# Nanobody variants against a DUF1508 domain-containing protein

The target was a small DUF1508 domain-containing protein from Alphaproteobacteria. Its binding site covered a stretch of β-strands, the neighbouring loops and part of a helix, with a mix of aromatic, polar and acidic side chains.

Target sequence: MKRETANRLCPRLGGMLEVIIERWTNPDGSTDYMWSVWQSGNRIQMSGTYPTSDAAEADAFEFCTETLNGTPDRVSRL

Starting nanobody: QVQLVESGGGLVQAGGSLRLSCAASRRTSSRGSMAWFRQAPGKEREFVAKIYFAGGYTTYGDSVKGRFTISRDKGKNTVYLQMDSLKPEDTAVYYCAAPYMYVGGNPNEMDYYWGQGTQVTVSS

Predicted complex (target, then binder):
């Protein structure tokens, strides 16, 4: 009798959700911030620019909640 | 590839108002931003105001806070600068600028597309 092996759902769909906050420098010397969202090592979204890292992080969390139905497992600031 | 065209400059008396427009030749990214700078004769270009498209955030230079308002039409390629309570020291050429990521440039550095500028002259 063969034991039926359940098809594994792709774990990468439910894998680690990471937010990276990056600082970008403009030619006038001012600084803007961007976020990107990564899942299982793949970038799934990149943002526009924000005036502060807190604003970028808040909107990244909103994106994760509203679009991905999840919260980030890790947040990094570069 | 993106062309920015300013309009709305002119001569106005101190205490007056003007509204500048910056039109882009093609739709800019919803993730981008646009800024106004100005340059008076013999002075360095200075930051005036910036609007961030993703969150609707705005920032202002200290010398114009409370007098100038930056805005845009949602979904349009146009940004506005409403200038109220104008002073002679606001006399300058006003430029709009759009940051972009320069391919092949230094990491985490942007560049600007610039308009040709529009003259604002405030008489006493």
């Amino acid at each position: 009798m063969k034991r039926e092996t359940a098809n594994r759902l792709c774990p990468r769909l439910g894998g680690m959700l990471e937010v990276i906050i990056e600082r970008w420098t403009n030619p006038d010397g001012s600084t803007d911030y961007m976020w990107s969202v990564w899942q299982s090592g793949n970038r799934i979204q990149m943002s526009g620019t924000y005036p502060t890292s807190d604003a970028a992080e808040a909107d990244a969390f909103e994106f994760c909640t509203e679009t991905l139905n999840g919260t980030p497992d890790r947040v990094s600031r570069l | 590839q993106v062309q920015l065209v300013e309009s709305g400059g002119g001569l106005v008396q101190a205490g007056g108002s003007l509204r500048l427009s910056c039109a882009a030749s093609r739709r800019t990214s919803s993730r981008g931003s646009m800024a106004w700078f100005r340059q008076a004769p013999g002075k360095e270009r200075e930051f005036v105001a910036k609007i961030y498209f993703a969150g609707g955030y705005t920032t202002y230079g200290d010398s114009v806070k409370g007098r100038f308002t930056i805005s845009r039409d949602k979904g349009k390629n146009t940004v506005y600068l409403q200038m109220d309570s104008l002073k002679p020291e606001d006399t300058a050429v006003y430029y709009c600028a759009a940051p972009y990521m320069y391919v092949g440039g230094n990491p985490n550095e942007m560049d600007y597309y610039w308009g040709q500028g529009t003259q604002v002259t405030v008489s006493s």

Residues are numbered sequentially along each chain, not by an antibody scheme. All structures and binding effects here came from computer prediction, not laboratory tests. Each variant was built on the best design so far, called the template, and compared with it. Substitutions always refer to the binder.

## R31S and Y112Q

In CDR1, R31 lay against target S47 and G48 and hydrogen-bonded to the backbones of M46 and T49. In CDR3, Y112 touched target N26 and P27 and hydrogen-bonded to D28.

Predicted affinity fell sharply, and the model could not place the binder reliably. Either shortened side chain could have been responsible.

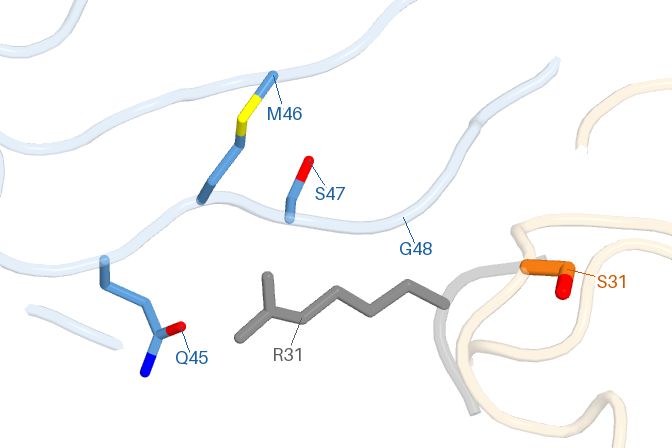
R31S is overlaid on the template's pose near target M46, S47 and G48, with the old side chain gray, the new one orange and the target blue. Dashes in these pictures mark polar contacts in a single prediction; the description keeps to bonds found in a majority of the models.

## R31M

This variant changed only R31, beside target M46 to T49, keeping a long side chain but removing its charge.

Relative to the template, it was predicted to be a much poorer binder, with no dependable pose. Length alone was apparently insufficient, which suggested a role for charge or hydrogen bonding.

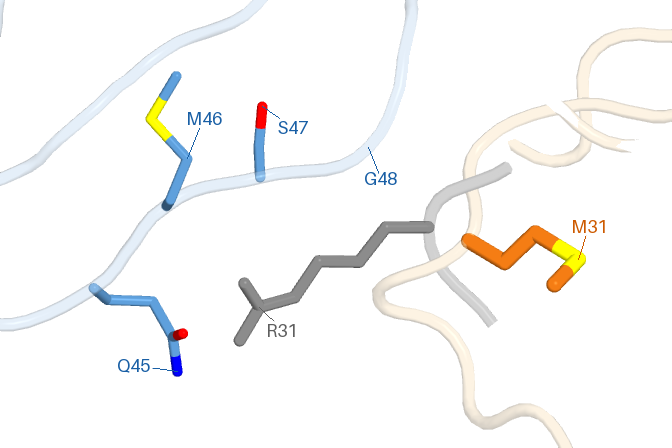
R31M is shown beside target Q45, M46, S47 and G48.

## Y52V and G55K

In CDR2, Y52 hydrogen-bonded to target D32 and rested against it, T49, Y50 and P51. G55 had no consistent contact.

Modelled binding was far inferior, and no clear docking arrangement emerged. Losing the well-connected ring was a plausible cause, though the two substitutions were not separated.

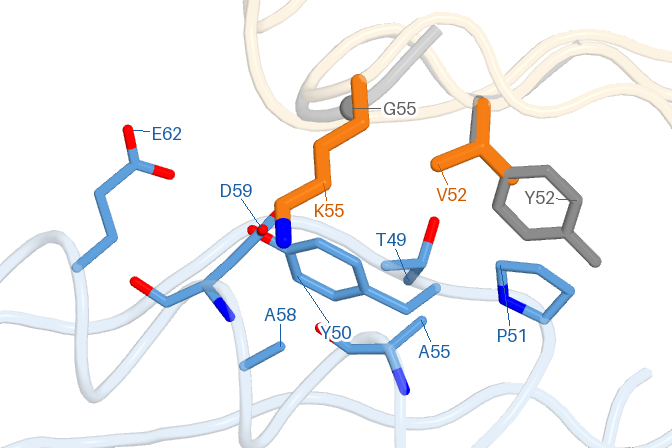
Y52V and G55K are overlaid on the template's pose near target T49, Y50, P51, D59 and E62.

## R31G and Y52S

This pair trimmed R31, which contacted target M46 to T49, and Y52, which reached D32 and T49 to P51.

Computed affinity dropped steeply, leaving the pose uncertain. Glycine and serine probably offered too little to replace two large interface side chains.

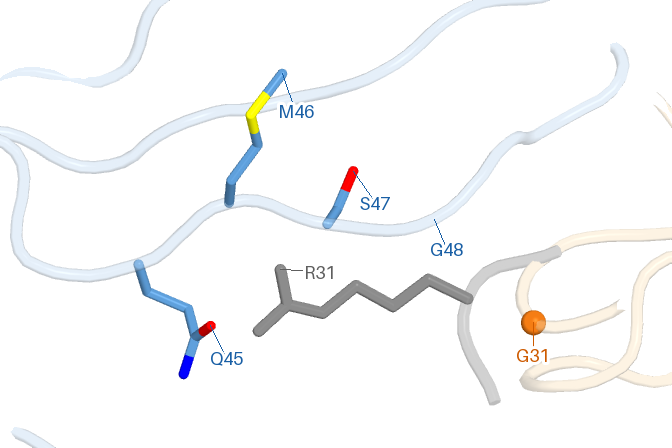
R31G is overlaid on the template's pose beside target M46, S47 and G48.

## Y57K and D111N

Y57 in CDR2 leaned on target Y50, P51 and A55, while D111 in CDR3 only grazed P27.

The pair made a much poorer predicted binder that could not be positioned with confidence. Lysine may have suited that largely nonpolar patch badly, but D111N could also have contributed.

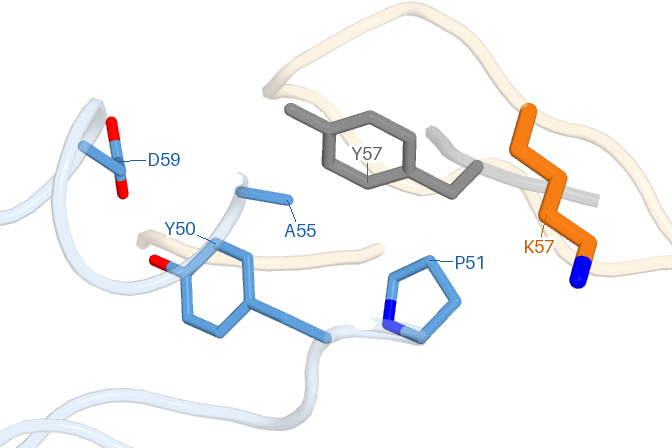
Y57K is shown near target Y50, P51, A55 and D59.

## M101S

M101 in CDR3 sat against target W24 and M34.

Predicted binding was about the same as the template's. S101 still touched W24 but no longer reached M34, so that contact seemed dispensable. The starting design remained the template.

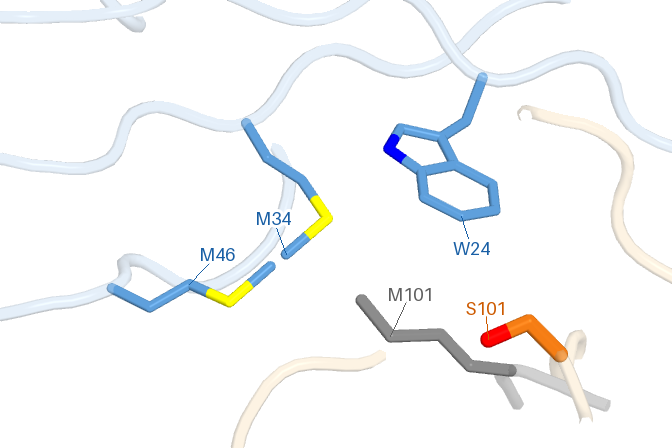
M101S is shown near target W24, M34 and M46.

## R31K and G55K

R31 ran along target M46 to T49, whereas G55 made no lasting contact. Both became lysine.

Predicted affinity rose, and this variant became the template. K31 retained the contacts with target S47 and G48 and the backbone bond with T49, but lost the bond to M46. K55 touched D59 and formed a salt bridge with E62 on the target's helix.

That charge pairing was a likely source of the gain, although neither substitution was tested alone. The tolerance of lysine at 31, unlike methionine, suggested that positive charge mattered there.

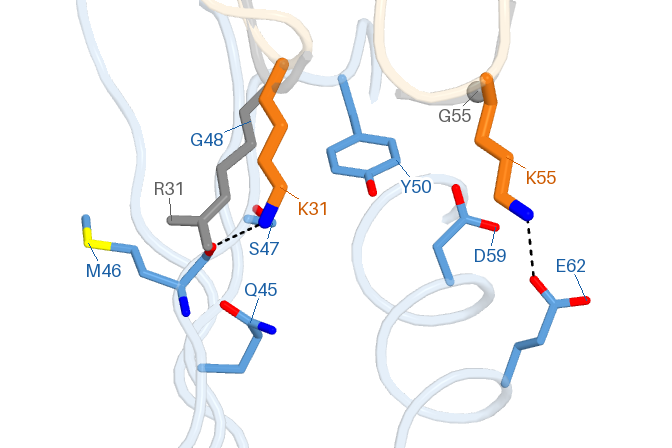
R31K and G55K are shown with target M46, S47, G48, Y50, D59 and E62.

## M110D

M110 in CDR3 lay on target W24 and formed a backbone-to-backbone hydrogen bond with T25.

The substitution was predicted to make a far poorer binder, and no reliable pose resulted. A short, charged aspartate probably could not cover the tryptophan as methionine had, and burying a charge is costly.

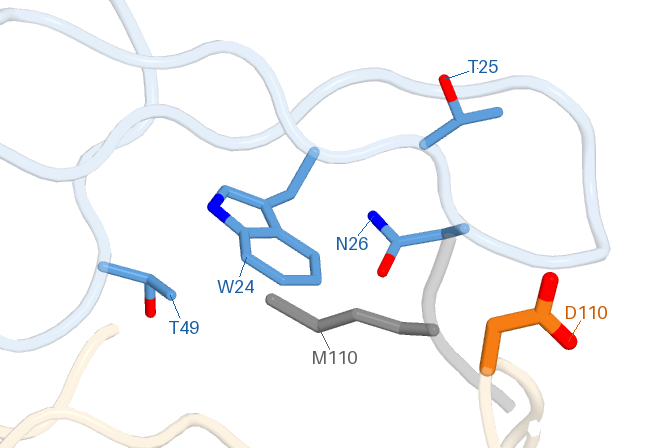
M110D is overlaid on the template's pose near target W24, T25 and N26.

## G32Y

G32 in CDR1 only brushed target T49.

Set against the template, the variant showed superior predicted binding and replaced it. Y32 settled against target M34, G48 and T49, with its backbone hydrogen-bonding to T49. Neighbouring K31 gave up its G48 contact and its backbone bond with T49. The ring likely filled space that glycine had left empty, outweighing those losses.

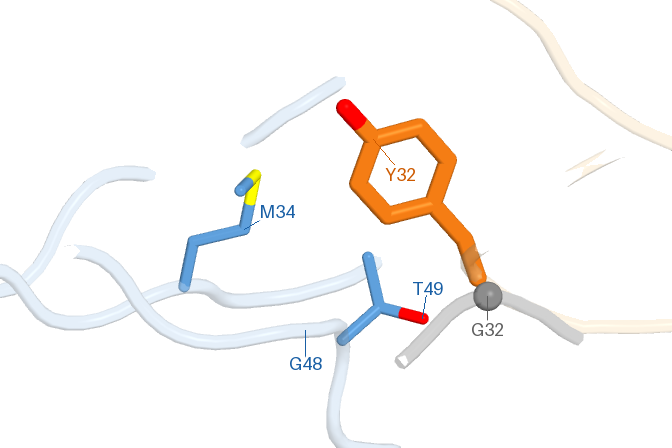
G32Y is shown against target M34, G48 and T49.

## Y32F and P99I

Y32 contacted target M34, G48 and T49, while P99 in CDR3 made only glancing contact with N26.

Modelled affinity fell a long way. F32 merely skimmed the three target residues, and I99 stayed marginal at N26. Binder N108 also lost a hydrogen bond to target E22 that was present in the template. Removing the hydroxyl or the loop-stiffening proline may have shifted the fit.

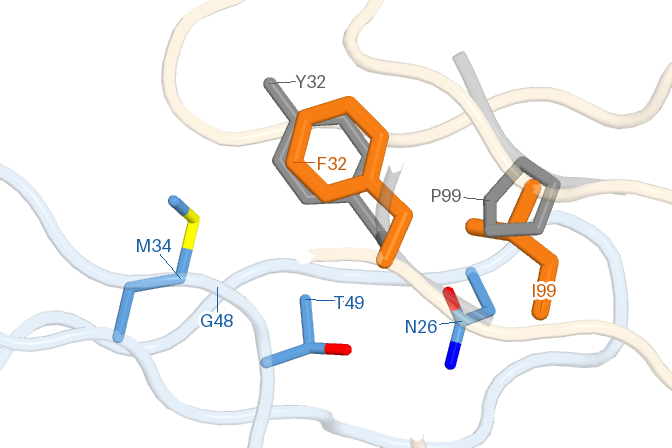
Y32F and P99I are shown with target N26, M34, G48 and T49.

## N108S and Y112H

N108 in CDR3 touched target W24 and hydrogen-bonded to E22 and the backbones of R23 and T25. Y112 covered N26 to D28 and hydrogen-bonded to D28.

This made a much weaker predicted binder, without a trustworthy pose. Both replacements remained polar but were smaller, and either may have fallen short of its partners.

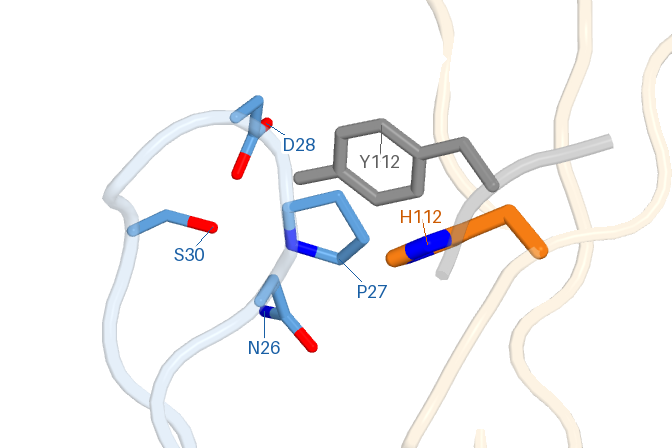
Y112H is shown near target N26, P27, D28 and S30.

## Y32T and M110L

Y32 rested on target M34, G48 and T49, and M110 met W24 and T25.

Computed binding was far inferior. T32 kept its contact and backbone bond with T49 but lost M34 and G48. L110 preserved methionine's contacts and added N26. The contacts pointed toward the missing ring, though leucine's branched shape could not be ruled out.

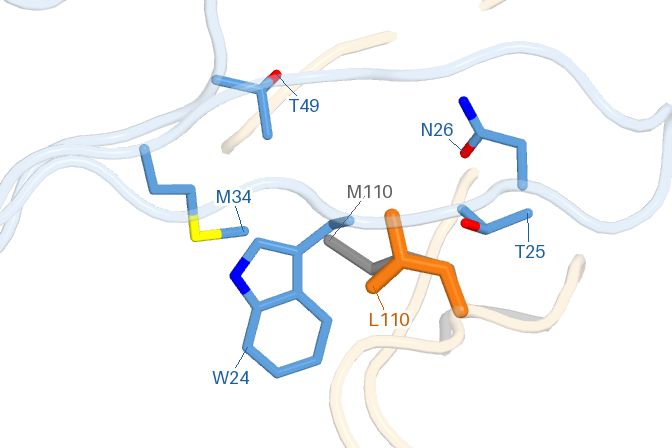
M110L is shown with target W24, T25, N26, M34 and T49.

## Y52F

Y52 touched target D32 and T49 to P51 and hydrogen-bonded to D32. The substitution removed only its hydroxyl.

Predicted affinity went down. F52 kept all the packing but lost the D32 bond, and binder N108's bond to target E22 also disappeared. The hydroxyl therefore seemed useful beyond what the ring provided.

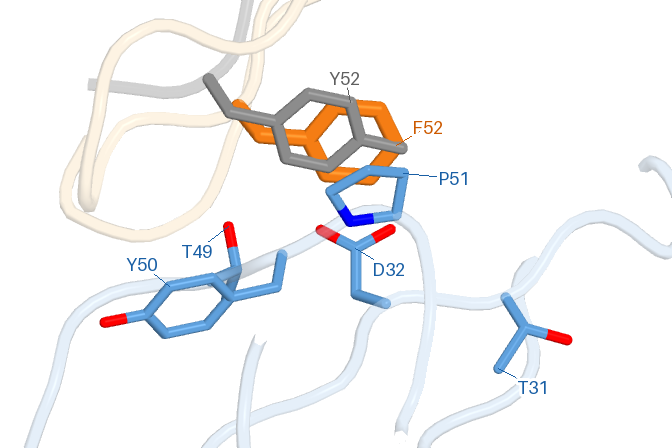
Y52F is shown with target D32, T49, Y50 and P51.

## E109A

E109 in CDR3 only grazed target W24 and T25.

The variant was a roughly equivalent binder in the prediction, and the template was kept. A109 was just as peripheral, suggesting that this side chain contributed little.

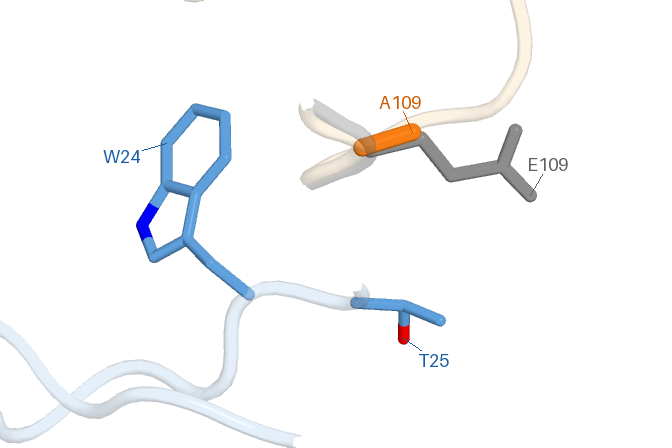
E109A is shown near target W24 and T25.

## M110D with Y32 present

M110D was tried again on the template containing Y32, where M110 still lay on target W24 and bonded with the T25 backbone.

Predicted binding was again far inferior, with the pose unresolved. The added CDR1 packing apparently could not offset a charge beside W24.

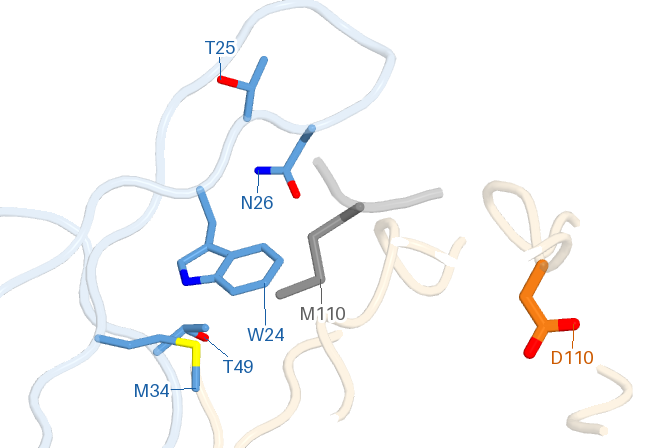
M110D is overlaid on the template's pose near target W24, T25, N26 and M34.

## Y32N and Y57L

Y32 lay against target M34, G48 and T49, and Y57 against Y50, P51 and A55.

Expected affinity dropped sharply, and the model found no convincing placement. Removing two aromatic rings probably cost too much contact surface, though their shares were unknown.

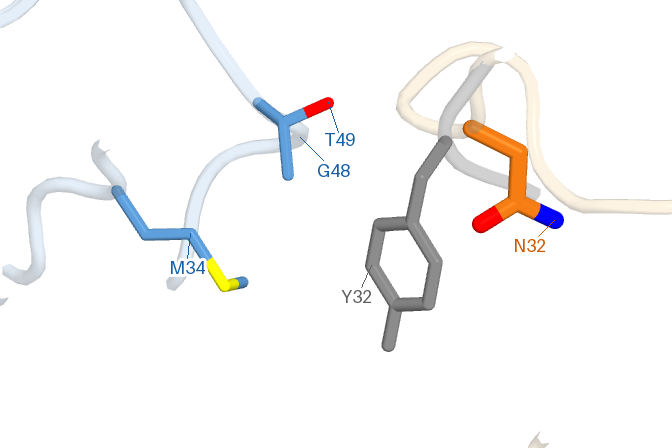
Y32N is overlaid on the template's pose near target M34, G48 and T49.

## The final design

The best design carried R31K, G32Y and G55K. It was predicted to bind far better than the start, with a confidently modelled interface.

Final sequence: QVQLVESGGGLVQAGGSLRLSCAASRRTSSKYSMAWFRQAPGKEREFVAKIYFAKGYTTYGDSVKGRFTISRDKGKNTVYLQMDSLKPEDTAVYYCAAPYMYVGGNPNEMDYYWGQGTQVTVSS

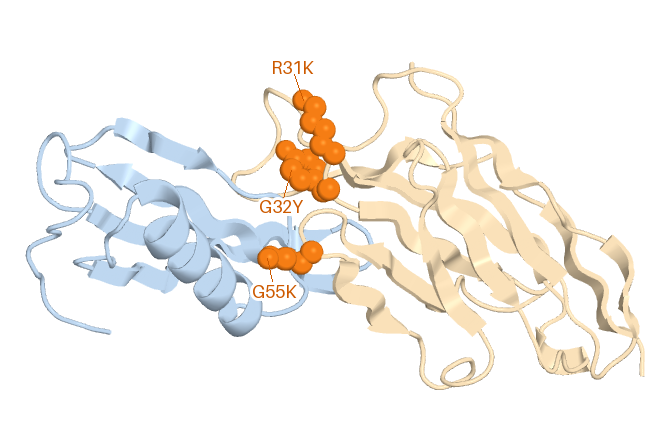
The final complex shows the target in pale blue and the binder in pale orange, with the substituted side chains as orange spheres.

## What this target wants from a binder

The predictions favor tyrosines around the target's G48 to P51 loop. Binder Y32 reached over to M34, Y52 combined packing with a hydrogen bond to D32, and Y57 covered Y50, P51 and A55. The evidence for Y57 came only from paired substitutions.

They also favor positive charges facing the target's acidic residues. In the final model, binder K50, which was never varied, paired with D32, and K55 paired with D59 and E62. Arginine or lysine appeared preferable at binder position 31, although K31 had no firm contact in the final model to explain this.

Along target E22 to D28, the predictions favor keeping binder M110 against W24, along with the hydrogen bonds of N108 and Y112, though these two were changed only in pairs. Binder positions 101 and 109 tolerated smaller side chains. The main things to avoid are aspartate at 110, an uncharged residue at 31, loss of the Y52 hydroxyl and, less certainly, shrinking the other interface tyrosines.